Side-chain swaps in a nanobody against a Legionellaceae response regulator receiver

Target, the response regulator receiver (possibly one domain of a longer protein): MMNELERNGRNNNSLRFLVVESSLGSRILIRSHLLELNHLVDMAWDDESVLELALMRVYDFILVDKSLNKNINCYELIERIQKNSVLNQHTPMIILTASHNEDTKAQDRATYFKKPISKKDTLQLLDFLNILKK

Starting nanobody, numbered sequentially rather than by an antibody scheme: EVQLVESGGGLVQPGGSLRLSCAASGRTSGVDNMGWFRQAPGQEREFVALIRLGDGSTDYSDSAKGRFTISRDNAKNTVYLQMNSLKPEDTGVYFCAAIELPGLLKMYWGQGTQVTVSS

In silico complex, binder last:
Amino acid sequence: MMNELERNGRNNNSLRFLVVESSLGSRILIRSHLLELNHLVDMAWDDESVLELALMRVYDFILVDKSLNKNINCYELIERIQKNSVLNQHTPMIILTASHNEDTKAQDRATYFKKPISKKDTLQLLDFLNILKK
Amino acid sequence: EVQLVESGGGLVQPGGSLRLSCAASGRTSGVDNMGWFRQAPGQEREFVALIRLGDGSTDYSDSAKGRFTISRDNAKNTVYLQMNSLKPEDTGVYFCAAIELPGLLKMYWGQGTQVTVSS
Repeated sequence: MMNELERNGRNNNSLRFLVVESSLGSRILIRSHLLELNHLVDMAWDDESVLELALMRVYDFILVDKSLNKNINCYELIERIQKNSVLNQHTPMIILTASHNEDTKAQDRATYFKKPISKKDTLQLLDFLNILKK
Repeated sequence: EVQLVESGGGLVQPGGSLRLSCAASGRTSGVDNMGWFRQAPGQEREFVALIRLGDGSTDYSDSAKGRFTISRDNAKNTVYLQMNSLKPEDTGVYFCAAIELPGLLKMYWGQGTQVTVSS
């Protein structure tokens, strides 16, 4: 059974996001847009803060900035979350980039999404994620 | 590790129909969603339809709803998009996608099949 913090942070149709972003300005904008669209969001800024939150709470999606920390790449961080958080070992994890780049086909791997710093980009991201999460 | 081959595209008159097929092969056991996206000239790739392989439930974009039907043949690892009442604005390259959702989200794409609806 989920603990009280996990239950108290959700309503019927809201999704709960964990977003890892090192820029304070971007964190403010991303959080504001997700809250305005009736979603729950926790913001982290580095590997330690994201792991601390992931150990305490179950998320519907974890969004990781591709350029978070020059010392840790986003793939290694995602693996650390999966390995260290039983609550989120199967949680879908998505890599965010500063600009939408169509080059993902050339690499045939992880799909990148544009950071939801504008309301338009946030709506586009959420439209896709809502379809994946039923 | 997942390979997708689309077929069924072509030239059709407005009001006509086409059925697209997408055959999946390789290591498909991790795939939990399959779908169709399209890209018109000068536009970004957009969602068209999705089928969830676990329960068969479907979702459609507003432009596809009521005209397109996504379906699956479990025996053949194949997903179809039946497109009816086609309009010139449906013209574009249609891509099949396979999606592994748990953990790092992975999307696999086919090469695409051209659909042209001439007025």

All structures here were computed, and every binding outcome was judged from those predicted interfaces rather than measured.

The first mutant swapped N to F at position 33 in CDR1 and L to I at position 101 in CDR3. N33 had no stable target contact, while L101 lay against target P92 and L132. With both swaps in place, the binder was predicted to outbind the starting design, and it became the template. F33 reached target I131 and L132, and I101 kept the leucine's partners. Added hydrophobic burial may have outweighed the loss of binder R52's hydrogen bond to the target I131 backbone and binder L104's contact with target A110, though neither swap was isolated.

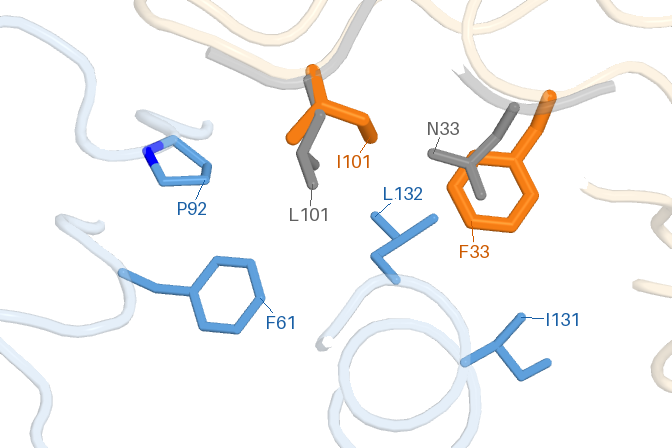
N to F at 33 and L to I at 101 near target P92, I131 and L132, with old side chains gray, new ones orange and target residues blue. Each close-up shows one of several predicted models, with close polar atoms joined by dashes; a bond that most other predictions lack is treated as absent in the text.

Next came D to N at position 59 in CDR2 and I to F at position 101. D59 had touched target I131, and I101 target P92 and L132. The predicted outcome for target engagement was a loss. Both new residues kept those partners, but binder F33 and L50 left target I131, and binder G103 lost its backbone hydrogen bond to target T91. The larger ring may have displaced its neighbors.

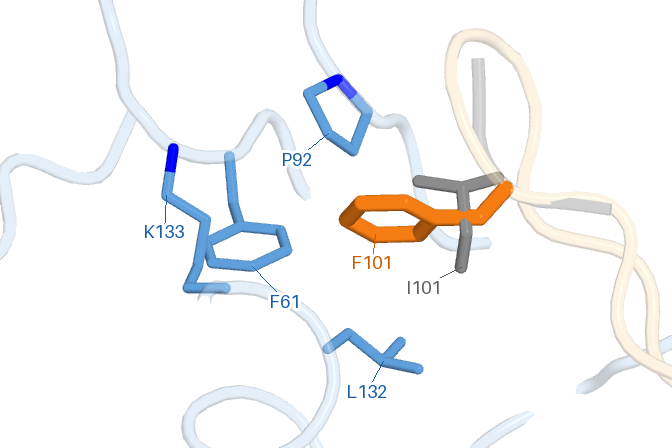
I to F at 101, with target F61, P92, L132 and K133.

Another mutant combined I to Y at position 101 with G to H at position 103. I101 had rested on target P92 and L132, while G103 in CDR3 hydrogen-bonded backbone to backbone with target H90, T91 and M93. The pair was predicted to be strongly affinity-lowering. No reliable complex emerged, perhaps because such close backbone pairing left little room for histidine.

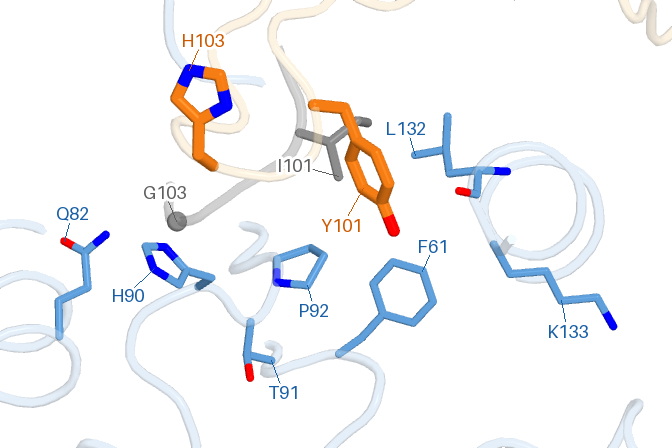
I to Y at 101 and G to H at 103, overlaid on the template's pose near target H90, T91, P92 and L132.

F to Y at position 33 was paired with G to L at position 103. F33 had covered target I131 and L132, and G103 had bonded to the target backbone. With these swaps, the binder was expected to fall far short of the template. It could not be placed with confidence. Crowding at 103 was again plausible, although the added hydroxyl at 33 could have contributed.

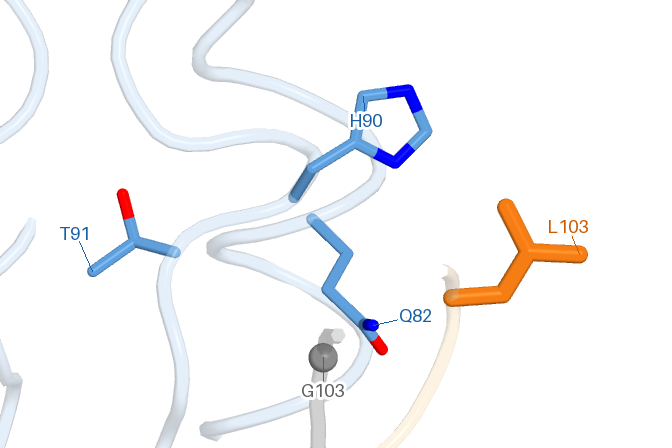
G to L at 103, overlaid on the template's pose beside target Q82, H90 and T91.

The following mutant carried F to L at position 33 and L to G at position 105. F33 had touched target I131 and L132, while L105 in CDR3 paired its backbone with target M93 and leaned on I94. The modelled outcome was a large loss, with no dependable pose. Both swaps removed hydrophobic surface, and glycine may also have loosened the paired segment.

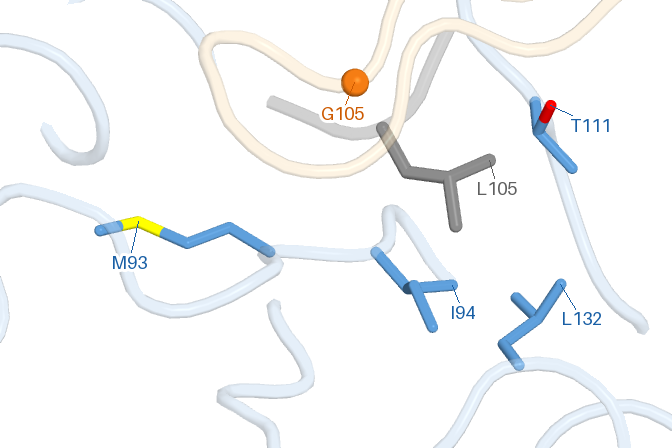
L to G at 105, overlaid on the template's pose with target M93, I94, T111 and L132.

L to I at position 104 was tried alone. This CDR3 leucine had nestled among target Y75, I78 and I95. The mutant was predicted to be affinity-lowering. I104 kept the same partners, but binder F33 lost target I131 and binder G103 lost its bond to target T91. Branching nearer the backbone may have shifted the loop in this template.

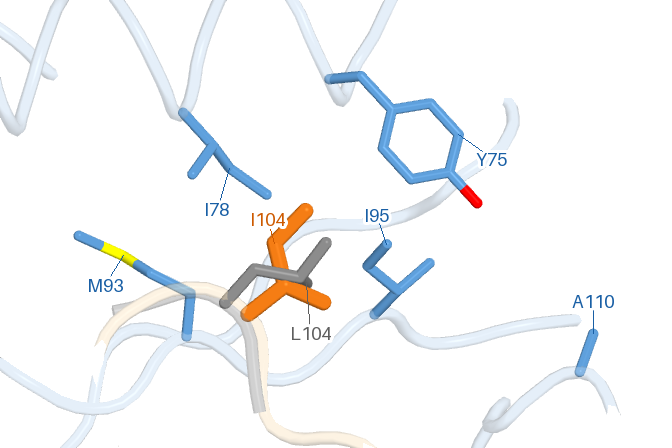
L to I at 104, with target Y75, I78, I95 and A110.

G to H at position 103 was then combined with L to R at position 105. Both old residues had bonded to the backbone of target M93, and L105 also touched target I94. The binder was predicted to underperform the template by a wide margin. Its placement was unresolved, and either bulk at 103 or a charge against a nonpolar strand could have been responsible.

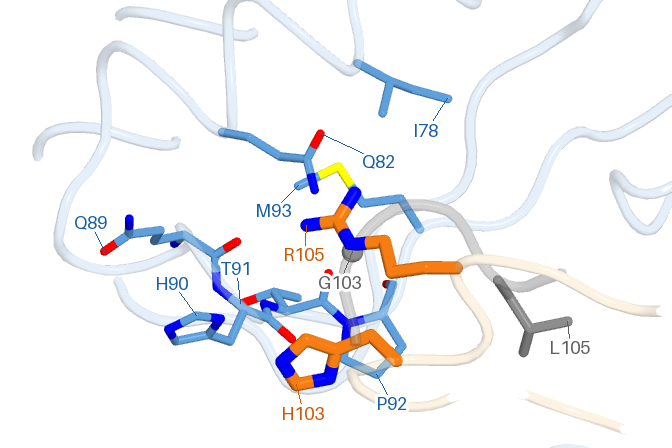
G to H at 103 and L to R at 105, overlaid on the template's pose near target H90, T91, P92 and M93.

The next mutant swapped L to I at both position 50 in CDR2 and position 104. L50 had touched target I131, and L104 target Y75, I78 and I95. The computed outcome was a loss. Those contacts persisted and binder L105 gained target F128 and L132, but binder F33 and D59 left target I131, and G103's bond to target T91 disappeared. The resemblance to I104 alone suggested a shared cause.

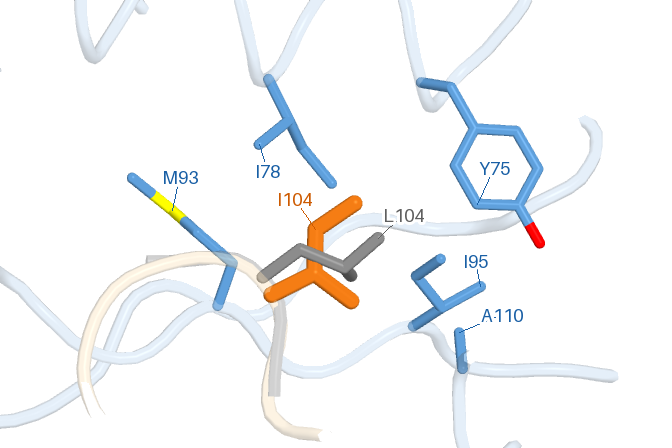
L to I at 104, among target Y75, I78, M93 and I95.

Two CDR3 swaps followed, I to F at position 99 and Y to W at position 108. I99 had lain against target F128, whereas Y108 had no lasting target contact. The mutant was predicted to be sharply affinity-lowering. No trustworthy arrangement was found; the larger rings may have crowded the interface or reshaped the loop.

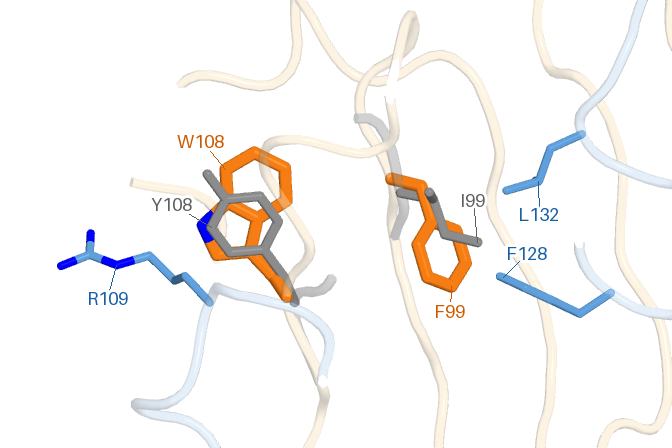
I to F at 99 and Y to W at 108, overlaid on the template's pose with target R109, F128 and L132.

L to M at position 50 was joined with L to I at position 104. The leucines had touched target I131 and the target's Y75, I78 and I95 patch, respectively. The binder was expected to do far worse than the template. Its contacts resembled those with I104 alone, with binder L105 also reaching target F128. The steeper fall pointed to methionine, though the contacts did not explain it.

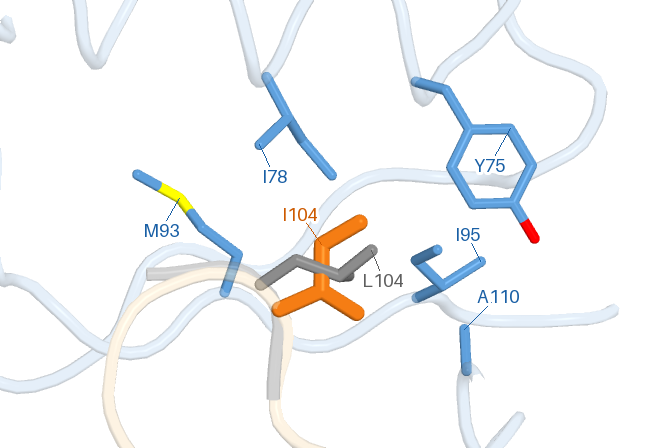
L to I at 104, beside target Y75, I78 and I95.

M to E at position 107 changed a CDR3 residue that had rested on target F128. The predicted outcome was a large loss. The complex no longer had a credible pose, probably because a carboxylate was costly to bury against an aromatic ring.

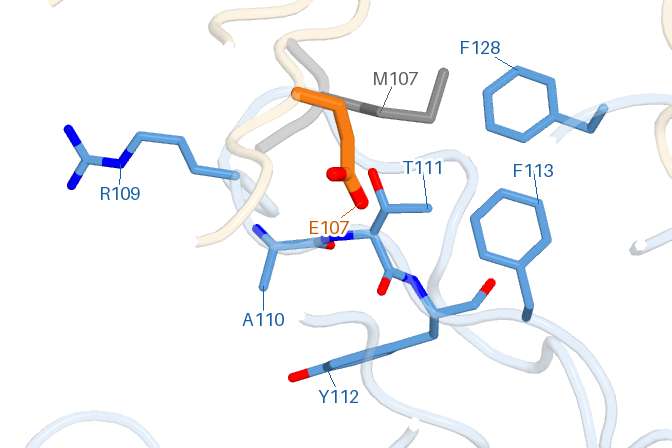
M to E at 107, overlaid on the template's pose near target T111, F113 and F128.

P to R at position 102 altered the CDR3 residue lying against target H90. This mutant was predicted to be affinity-enhancing and became the template. R102 still touched H90, while binder F33 and D59 drew back from target I131. The contacts did not account for the gain, though removing proline's constraint may have eased the neighboring backbone pairing.

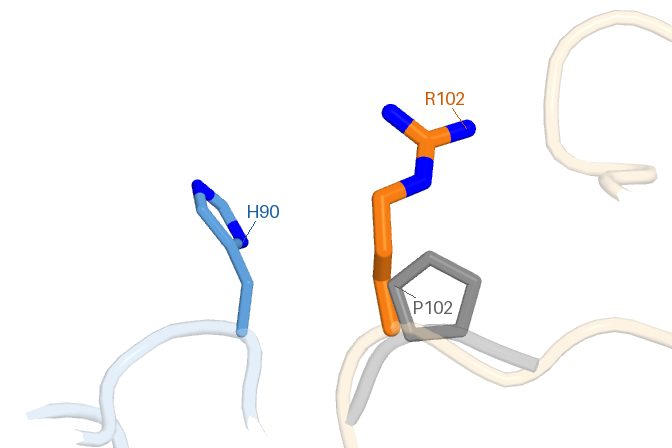
P to R at 102, with target H90.

L to F at position 50 followed, where leucine had touched target I131. With phenylalanine in place, the binder was predicted to underperform the template. F50 kept that contact and nothing else changed, so the reason was unclear, but extra bulk evidently brought no new partner.

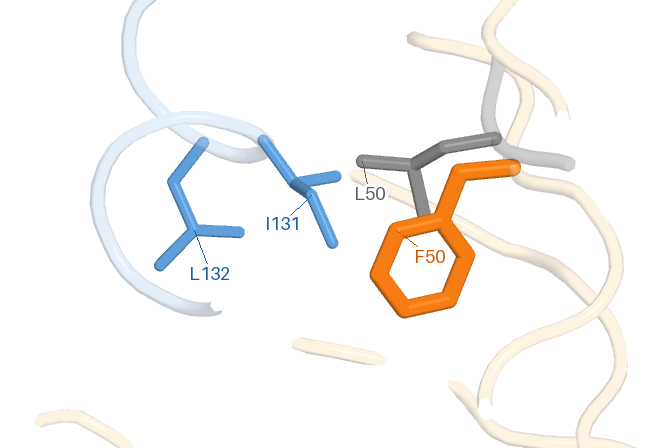
L to F at 50, with target I131 and L132.

D to S at position 55 in CDR2 came with I to L at position 101. D55 had no regular target contact, and I101 touched target P92 and L132. The modelled outcome was a loss. S55 stayed clear of the target and L101 kept the same partners. This hinted at a preference for isoleucine, but the contacts gave no explanation and the serine could not be ruled out.

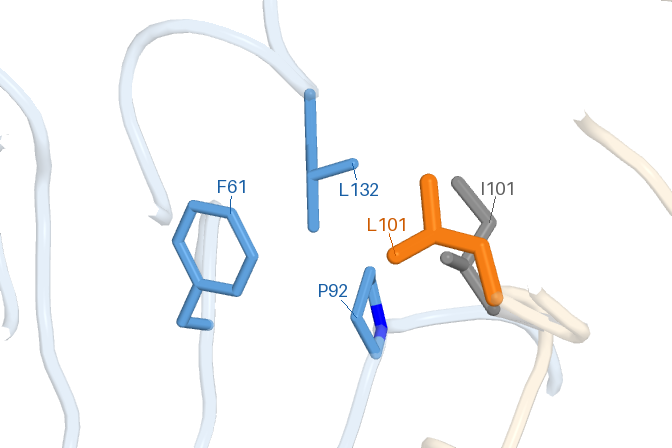
I to L at 101, with target F61, P92 and L132.

D to V at position 59 was combined with L to I at position 104. D59 had only grazed target I131, and L104 sat among target Y75, I78 and I95. The pair was predicted to be affinity-enhancing and became the template. V59 met target K134, and I104 traded target I95 for R109 and A110. Binder L105 gained backbone pairing with target T111, while binder K106 bonded to the target D108 backbone and touched A110. Binder I101, R102 and G103 lost target L132, H90 and T91, respectively. CDR3 seemed to have settled toward the target's D108 to T111 loop. Since I104 had fared poorly before, its value probably depended on V59, R102 or both.

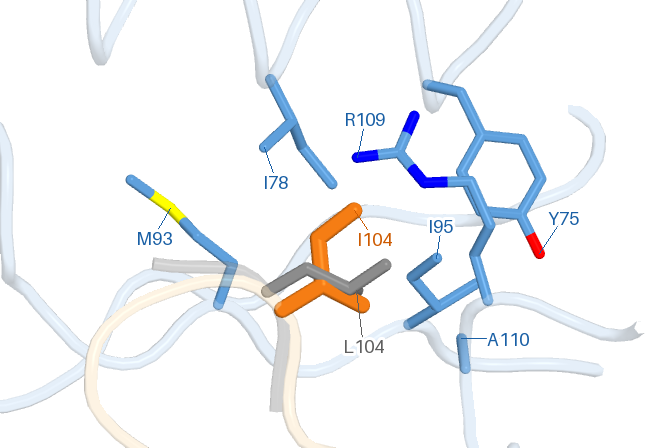
L to I at 104, with target Y75, I78, I95, R109 and A110.

S to F at position 29 changed a CDR1 residue with no persistent target contact. With it in place, the binder was predicted to roughly match the template, and the swap was not kept. F29 also stayed away from the target, which likely explained its neutrality.

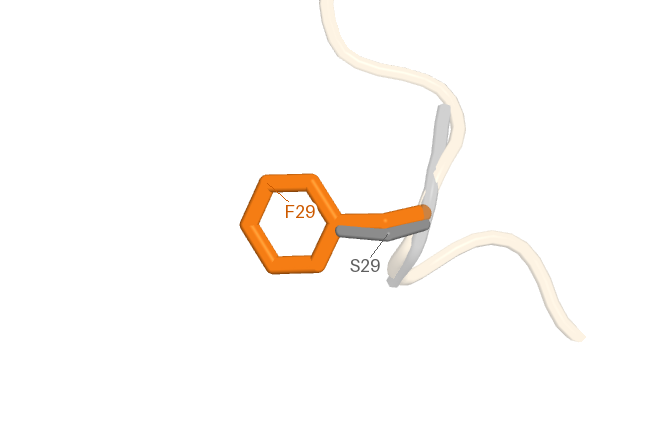
S to F at 29, with no target residue near enough to draw.

G to A at position 103 added a methyl group to a residue whose backbone paired with target M93. The computed outcome was a loss. The pairing survived, and binder I99 and I104 gained target L132 and I95, respectively. However, I104 left target R109, and binder K106 lost target D108 and A110. Even a methyl may have nudged the loop from its seat.

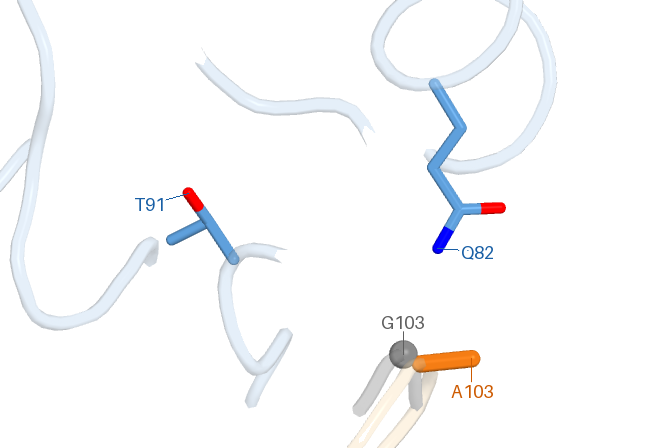
G to A at 103, with target Q82 and T91.

M to V at position 107 shortened a residue that had bonded to target T111 through the backbone and lain against target T111 and F128. The mutant was predicted to be affinity-lowering. V107 only brushed those partners and binder I104 lost target R109, although binder F37 and I99 gained target F128 and L132, respectively. Valine probably lacked methionine's reach.

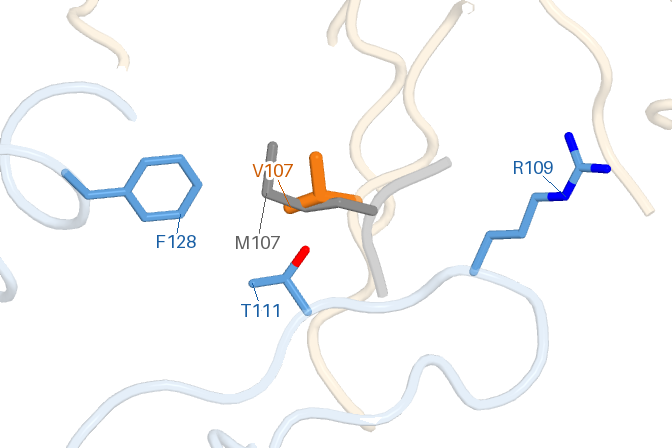
M to V at 107, with target R109, T111 and F128.

The best design overall carried N to F at 33, D to V at 59, L to I at 101, P to R at 102 and L to I at 104. It had a confidently modelled interface and was predicted to bind far better than the start.

Final nanobody: EVQLVESGGGLVQPGGSLRLSCAASGRTSGVDFMGWFRQAPGQEREFVALIRLGDGSTVYSDSAKGRFTISRDNAKNTVYLQMNSLKPEDTGVYFCAAIEIRGILKMYWGQGTQVTVSS

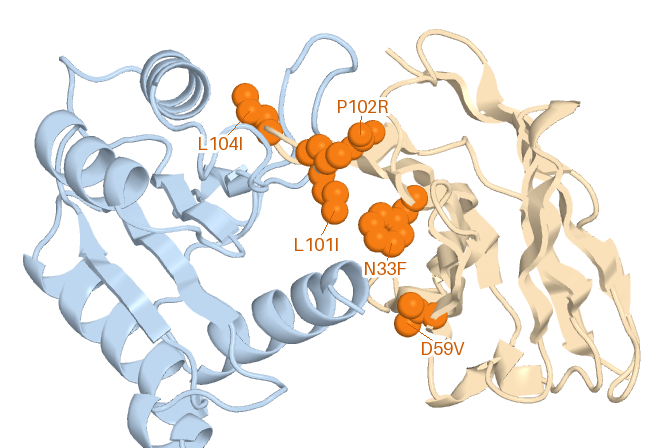
The whole final complex, with the target pale blue, the binder pale orange and side chains that differ from the start as orange spheres.

The predictions favored a CDR3 that paired its backbone with target M93 and T111, flanked by hydrophobic side chains. Binder position 103 did best as glycine. Position 104 suited an aliphatic residue against target Y75 and I78, with isoleucine favored only alongside V59 and R102. L105 covered target I94, F113 and F128, while I99 and the long, uncharged M107 also met F128. Binder K106 added hydrogen bonds to the backbone of target K105 and D108.

At the target's C-terminal end, the favored design set F33 against target L132, framework F47 against I131 and V59 against K134, with R52 bonding to the L132 backbone. Leucine at 50, isoleucine at 101 and arginine at 102 were also preferred, despite lacking steady contacts in the final model. The predictions argued against any side chain at 103, a negative charge or shorter residue at 107, and phenylalanine at 50. Less certainly, because they came in pairs, they disfavored aromatics at 99 and 101 and glycine or arginine at 105.